Q: How does a small protein grip a site where aromatic rings lie exposed on beta strands, with charged side chains all around them?

A: It has to cover the rings with complementary surface while giving the nearby charges partners or access to water. That is the problem posed by this target, a CSD domain-containing protein from Mesangiospermae. Every structure and outcome here comes from a computed prediction, with no assay behind it.

Q: The target sequence is: MSSRLTGKVRWFNDQKGYGFITPDDGSVELFVHQSEIQTNGFRSLAEGESVEYQIEIDNNGRSRAVSVTGPNGASVQGTKRDNDGGYEHGDLSNL

The starting design, an 82-residue minibinder, is: SMILVEKLTFPFYDENGEKVATIKADAYVDKEKNVVVNLRAYGDATDDMIYEVIKEVHNLLIKKYPDYKYDFNAERFPELQQ

The two are predicted to dock like this:
């Protein structure tokens, strides 16, 4: 089994669907796309939350975070709230 | 007001060595601890190329601006630039 690595979320943009993780071992920041977030709800990450992940090397030899969970494989904390209905009309770009 | 702090250019080539895209990044900072990076993607730039530039620029800037809020924007242009 590949070891899972630990880190904290530097920032994550919910609307654009990507962000960065700061590895606990002090290595370079890792890009994370929302498709890699393991959660029971919205695919988002909260700034500063603890995560576990694996590193994948892409076709160009670049590292990114994959299979991102909370500690011990739990769902991530994320940022979406159940009562964010106030954003329905104020959050939209009104397309 | 925002101040330009980095101006970078990232060329991309196909397997034959022909340039297929150029992505230019202008990074701005303000006194409220925001970093805004505007990417202009010229030519046949893919999403993966844009994500690569975001990663490179973020890793460069986080060393100087570690407690800042980051925002990356991208606009595509069909003409290839050098």
């Amino acid at each position: 089994m590949s070891s899972r690595l630990t880190g904290k979320v530097r920032w994550f943009n919910d609307q654009k669907g990507y962000g960065f993780i700061t590895p606990d071992d002090g290595s370079v920041e890792l890009f994370v796309h929302q498709s890699e977030i393991q959660t029971n709800g919205f695919r988002s990450l909260a700034e500063g939350e603890s995560v576990e992940y694996q590193i994948e090397i892409d076709n160009n030899g670049r590292s990114r975070a994959v299979s991102v969970t909370g500690p011990n494989g739990a769902s991530v904390q994320g940022t979406k709230r159940d009562n964010d209905g106030g954003y329905e009309h104020g959050d939209l770009s009104n397309l | 007001s925002m101040i330009l702090v980095e101006k970078l250019t990232f060329p991309f080539y196909d397997e034959n060595g022909e340039k297929v895209a150029t992505i230019k990044a202008d990074a701005y900072v303000d006194k409220e601890k925001n970093v805004v990076v505007n990417l202009r993607a010229y030519g046949d730039a893919t999403d993966d190329m844009i994500y690569e530039v975001i990663k490179e620029v973020h890793n460069l800037l986080i060393k100087k601006y570690p407690d800042y809020k980051y925002d990356f924007n991208a606009e595509r242009f069909p003409e290839l630039q050098q």

How do they meet?

A: On the binder's first helix, Tyr51, Ile54 and His58 cover the target's aromatic patch, Glu52 pairs with target Arg62, and Ile62 rests against target Arg10 and Glu29. The binder's fourth strand, from Tyr70 to Asn73, runs past target Trp11 and Lys16. This design is the current lead until a variant beats it.

Q: What do Tyr51Leu and Ile54Val do together in the helix?

A: The variant comes out far behind in the prediction. Binder Tyr51 lies against target Tyr18, Phe31 and His33, and binder Ile54 against target Tyr18 and Phe20. Smaller side chains probably cover these rings less well, but the variant has no reliable placement, and neither edit can be singled out.

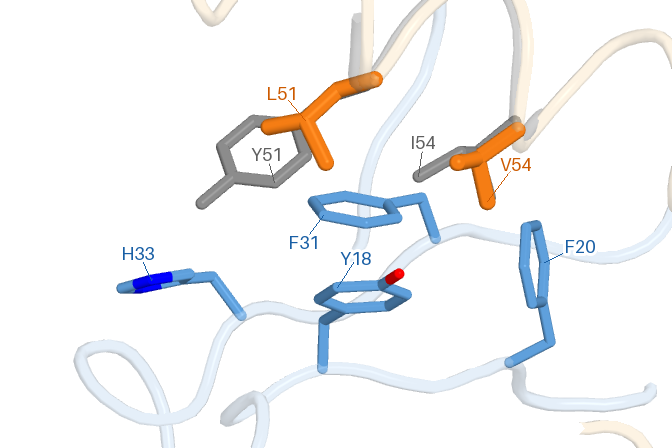
Tyr51Leu and Ile54Val beside target Tyr18, Phe20, Phe31 and His33, with old side chains gray, new ones orange and target residues blue. Only one of the repeated predictions is pictured each time, with dashes for its possible hydrogen bonds; the discussion ignores those that don't recur across predictions.

Q: And Glu52Gly in the helix, with Asn73Asp in the strand?

A: Predicted affinity decreases. In the current lead, Glu52 forms a salt bridge with target Arg62, and Asn73 hydrogen-bonds to target Lys16. The new contacts are uncertain. Glycine removes a charge and tends to loosen helices, which could contribute, though the strand edit may matter too.

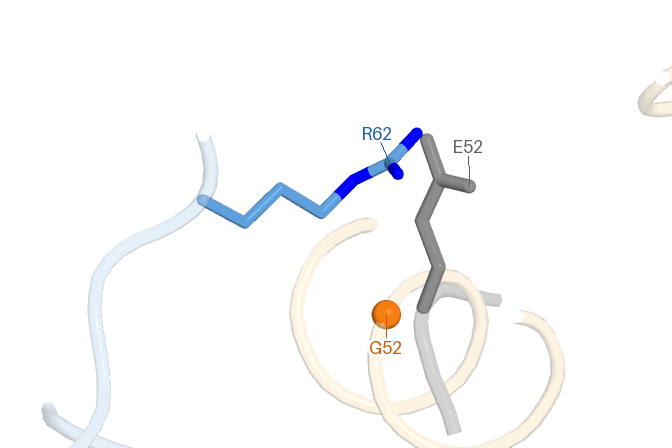
Glu52Gly beside target Arg62.

Q: What about Asn59Arg, further along the helix?

A: It is predicted to bind more weakly. Binder Asn59 only grazes target Glu29. Arginine might seem a natural partner for that acid, but no dependable arrangement emerges, and so faint an original contact does not explain the loss.

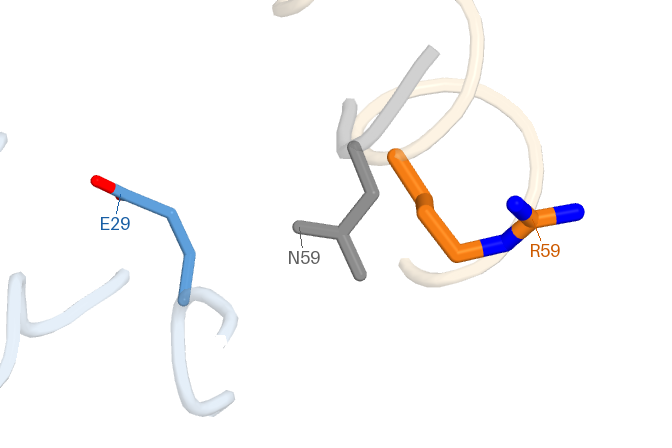
Asn59Arg near target Glu29.

Q: How does Tyr51Val fare alone?

A: This edit is predicted to be damaging. The complex becomes uncertain, but valine is presumably too short to span target Tyr18, Phe31 and His33 as the tyrosine ring does. Branching close to the backbone also makes it less comfortable in a helix.

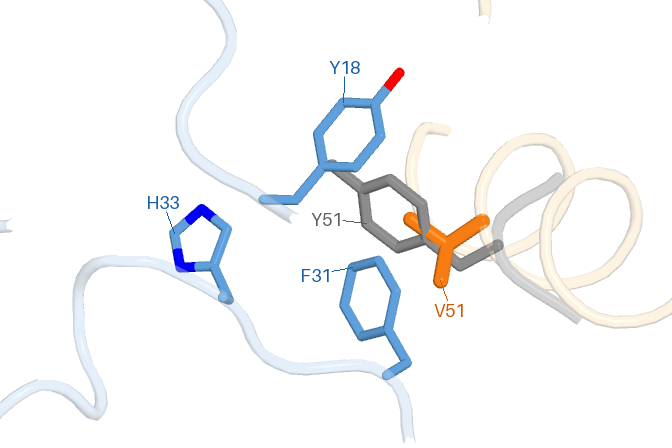
Tyr51Val with target Tyr18, Phe31 and His33.

Q: What happens with Ile62Asp, late in the helix?

A: It comes out behind in the prediction. The binder's isoleucine leans on target Arg10 and Glu29, whose side chains have hydrocarbon stems beneath their charged tips. Aspartate may lose that packing or repel the glutamate, although its position cannot be established.

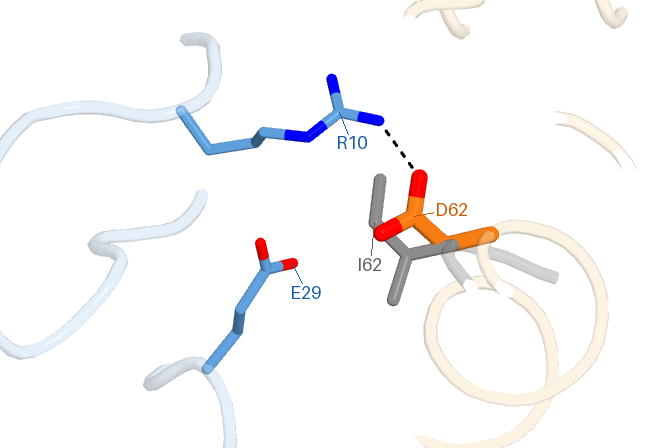
Ile62Asp beside target Arg10 and Glu29.

Q: And Asn59Ser?

A: Predicted affinity decreases, and the binder has no well-defined seat on the target. Serine is small where arginine is large, yet both fall behind asparagine. Its glancing contact with target Glu29 leaves that preference unexplained.

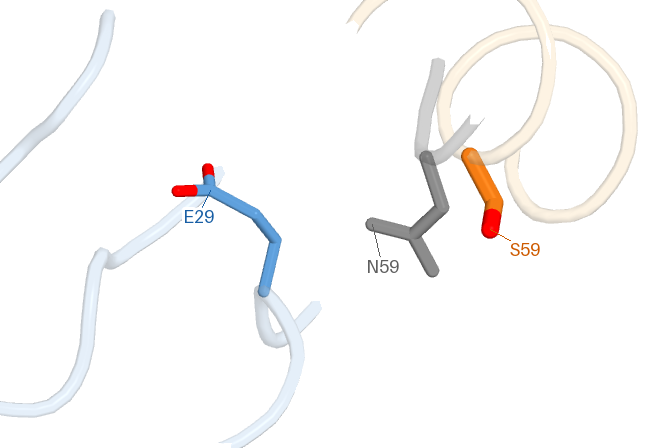
Asn59Ser near target Glu29.

Q: What does Glu52Asp do when combined with Ile62Gln?

A: The pair is predicted to bind far more weakly. One edit shortens the acid that meets target Arg62, and the other puts a polar amide where isoleucine meets target Arg10 and Glu29. The new geometry is unresolved, and the loss cannot be divided between them.

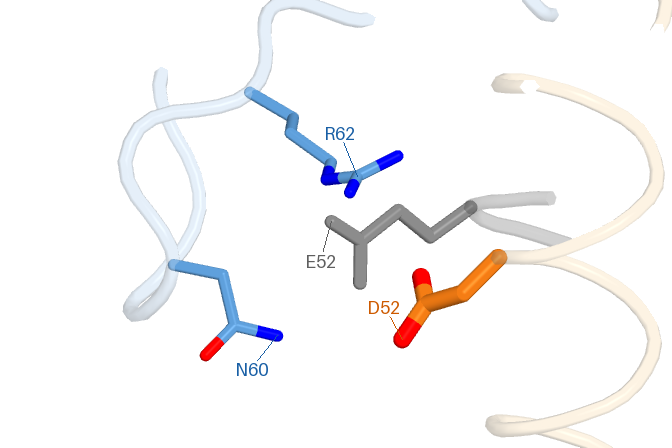
Glu52Asp with target Asn60 and Arg62.

Q: How about Glu52Arg?

A: Predicted affinity decreases sharply. The acid paired with target Arg62 becomes another positive charge. Trading attraction for repulsion is the likely cause, though there is no trustworthy structure to show it.

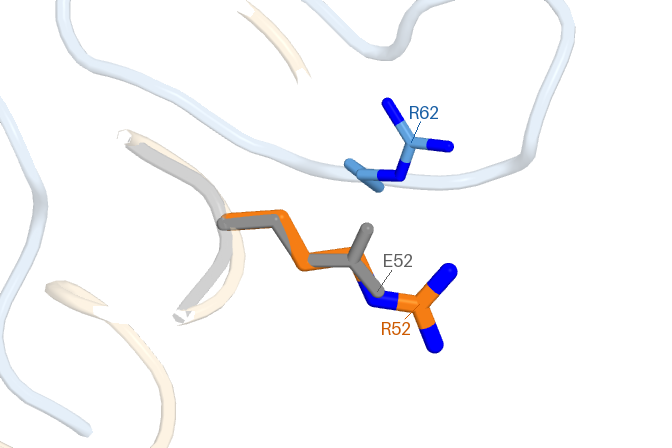
Glu52Arg beside target Arg62.

Q: What follows from Glu56Asp, also in the helix?

A: It comes out ahead in the prediction and becomes the current lead. Neither acid makes a steady target contact at this stage. Elsewhere, binder Asp47 gains packing against target Leu95, while binder Phe72 loses a backbone hydrogen bond to target Tyr18. The benefit may be indirect, as the contacts give no clear cause.

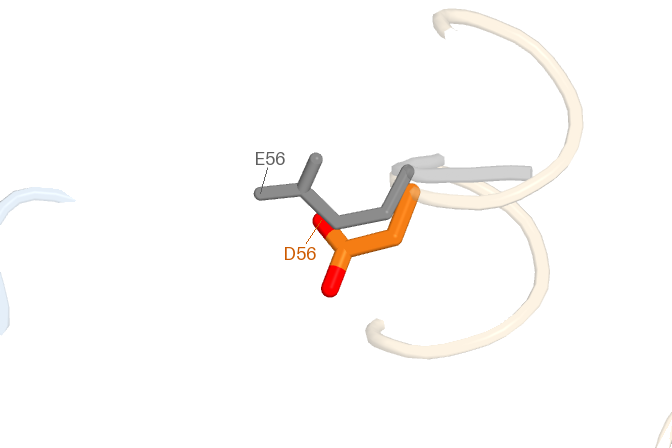
Glu56Asp, with no target residue close enough to be drawn.

Q: With Asp56 carried forward, what do Tyr51Lys and Asp71Trp do?

A: Together they are predicted to be severely damaging. In the current lead, Tyr51 touches target Tyr18, Phe31, His33 and Leu95 and hydrogen-bonds to that histidine, while Asp71 on the strand forms a salt bridge with target Lys16. The variant cannot be placed reliably. Losing the ring, the charge pair or both could account for it.

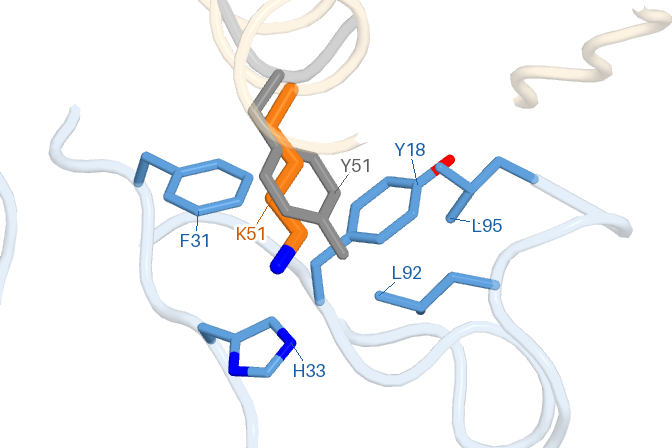
Tyr51Lys laid onto the earlier design's pose, with target Tyr18, Phe31, His33, Leu92 and Leu95.

Q: And Asn73His in the strand?

A: It is predicted to bind more weakly. Asparagine hydrogen-bonds to target Lys16, whereas histidine hardly reaches it. The bulkier ring probably cannot present an acceptor where the amide does.

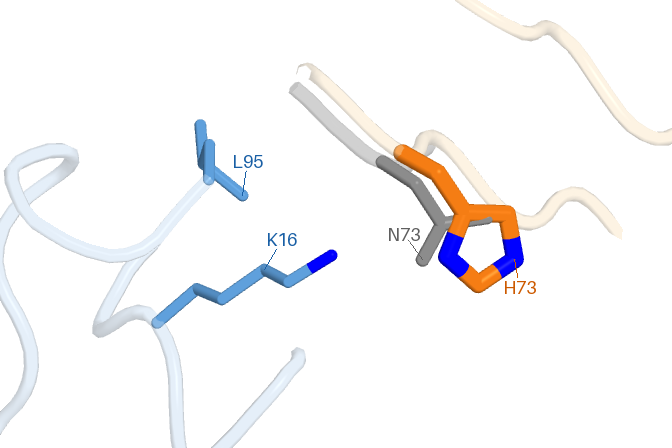
Asn73His with target Lys16 and Leu95.

Q: What of the helix edits Asp47Glu and Asn59Tyr?

A: This variant comes out behind in the prediction. Binder Asp47 sits against target Leu92 and Leu95, and binder Asn59 brushes target Glu29. Where their larger replacements sit is unclear. The result fits the other edits at position 59, but does not isolate that position.

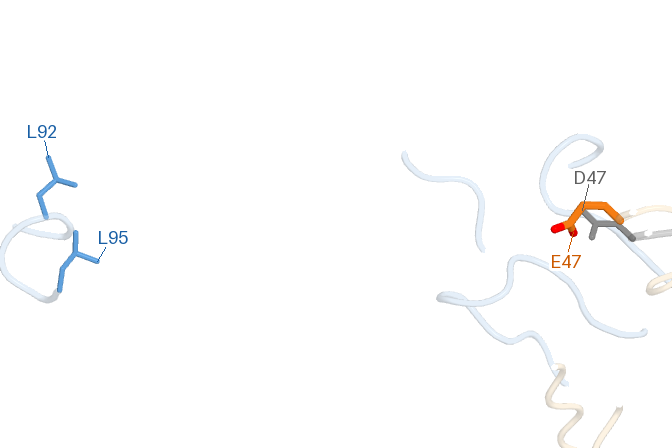
Asp47Glu beside target Leu92 and Leu95.

Q: How does Ile54Tyr do?

A: Predicted affinity decreases steeply. The binder's isoleucine fits against target Tyr18 and Phe20, and with tyrosine no convincing complex forms in the model. The ring may be too bulky for that space, since an aromatic surface does not offer room for an aromatic partner everywhere.

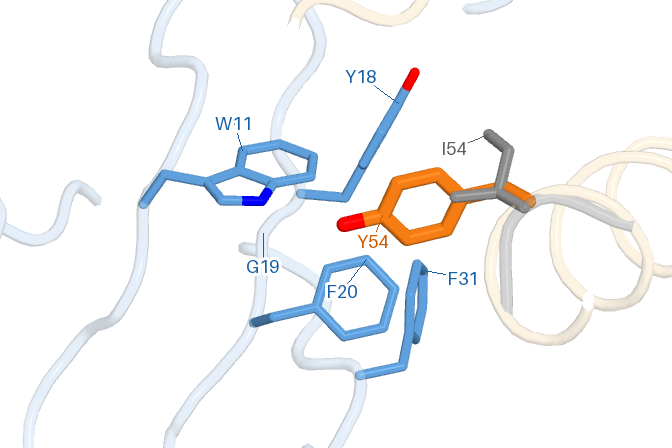
Ile54Tyr laid onto the earlier design's pose, with target Trp11, Tyr18, Gly19, Phe20 and Phe31.

Q: What about Glu52Gln with Tyr70Arg?

A: They come out far behind in the prediction, with the binding arrangement in doubt. Neutral glutamine cannot keep the salt bridge to target Arg62. The strand edit replaces a ring lying on target Trp11 with a positive charge, at a site already rich in them. Either could be costly.

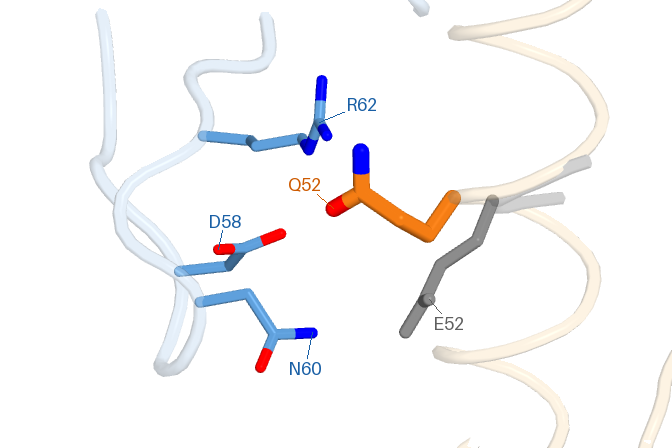
Glu52Gln with target Asp58, Asn60 and Arg62.

Q: And Glu52Asp with Tyr70Gln?

A: This pair is predicted to be advantageous, and both edits join Asp56 in the current lead. Binder Asp52 keeps the packing and salt bridge with target Arg62, despite lying near the like charge of target Asp58. Binder Gln70 still rests on target Trp11, and binder His58 gains a hydrogen bond to target Glu29.

Neither edit earns the credit alone. Glu52Asp also appears in the heavy loss with Ile62Gln, so the rest of the sequence evidently matters.

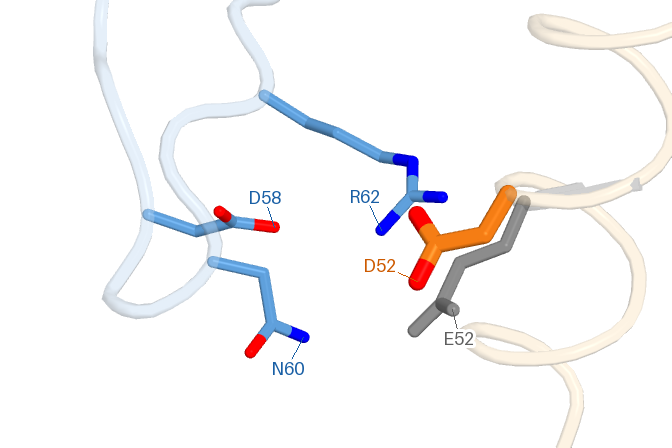
Glu52Asp with target Asp58, Asn60 and Arg62.

Q: What does Lys55Tyr do, in the middle of the helix?

A: The variant is predicted to bind far more tightly and becomes the current lead. Lysine lies against target Phe20, whereas tyrosine lies against target Arg62 and Ser63. Target Arg64 also joins in, forming salt bridges with binder Asp48 and Asp52 and touching binder Tyr51. A neutral ring plausibly suits this arginine-rich edge better than a positive charge, letting the neighboring acids engage.

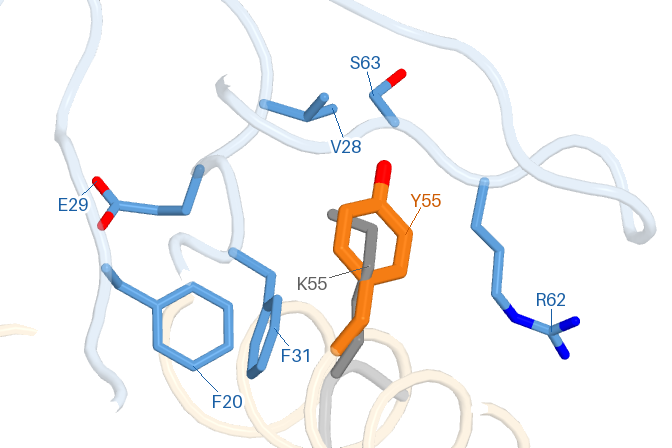
Lys55Tyr with target Phe20, Val28, Glu29, Phe31, Arg62 and Ser63.

Q: With Tyr55 retained, how does Phe72Glu fare in the strand?

A: It is predicted to be strongly damaging. Glutamate keeps both the contact with target Trp11 and the backbone hydrogen bond to target Lys16. However, binder Asp71 loses its salt bridge to that lysine, and binder Ile50 and Tyr51 lose touch with target Leu95. A charged group is probably a poor cover for tryptophan, and the disturbance seems to spread.

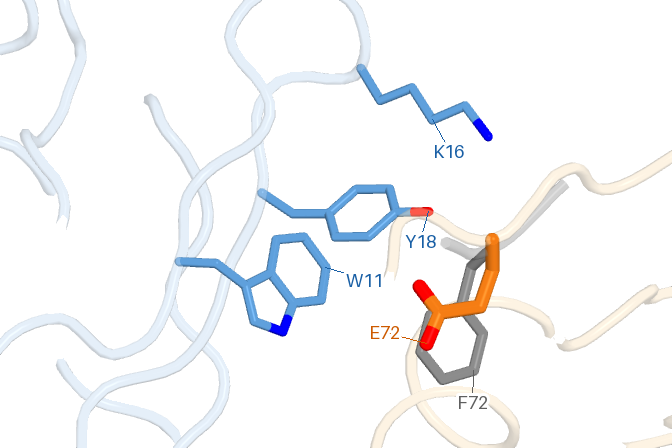
Phe72Glu with target Trp11, Lys16 and Tyr18.

Q: And His58Tyr in the helix?

A: It is predicted to be tolerated, coming out about level, so the current lead keeps histidine. Both rings contact target Trp11, Phe20 and Glu29, with the hydrogen bond moving from Glu29 to Trp11. Binder Asp52 loses its salt bridge to target Arg62, and binder Gln70 its contact with target Trp11. Either polar ring appears able to fill this place.

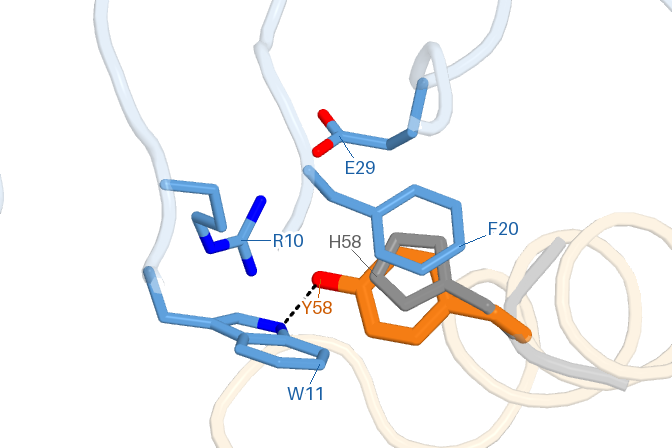
His58Tyr with target Arg10, Trp11, Phe20 and Glu29.

Q: Which design is best overall?

A: The one carrying Glu52Asp, Lys55Tyr, Glu56Asp and Tyr70Gln. It comes out far ahead of the start in the prediction, with a confidently modelled interface in which binder Asp56 now also pairs with target Arg62.

Its sequence is: SMILVEKLTFPFYDENGEKVATIKADAYVDKEKNVVVNLRAYGDATDDMIYDVIYDVHNLLIKKYPDYKQDFNAERFPELQQ

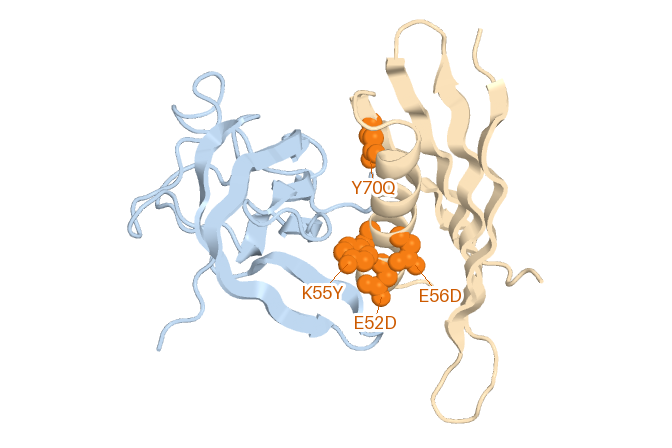
The whole final complex, with the target pale blue, the binder pale orange and side chains that differ from the start as orange spheres.

Q: What does this target want from a binder?

A: The predictions favor a helix that covers the target's aromatic patch with tyrosine at binder position 51, isoleucine at 54 and a hydrogen-bonding ring, histidine or tyrosine, at 58. Toward target Arg62 and Arg64, they favor acids at binder positions 48, 52 and 56, and tyrosine over lysine at 55. On the binder's strand, they favor Phe72 against target Trp11, with Asp71 and Asn73 engaging target Lys16, while glutamine can serve at 70.

They disfavor shrinking binder Tyr51, putting a bulky ring at 54, reversing the charge at 52, or replacing the hydrophobic residues at 62 and 72 with acids. Variants that neutralize position 52 also fall behind, though each carries a second edit. Binder Asn59 is worth keeping too, since every variant that replaces it is predicted to bind more weakly, however minor its starting contact looks.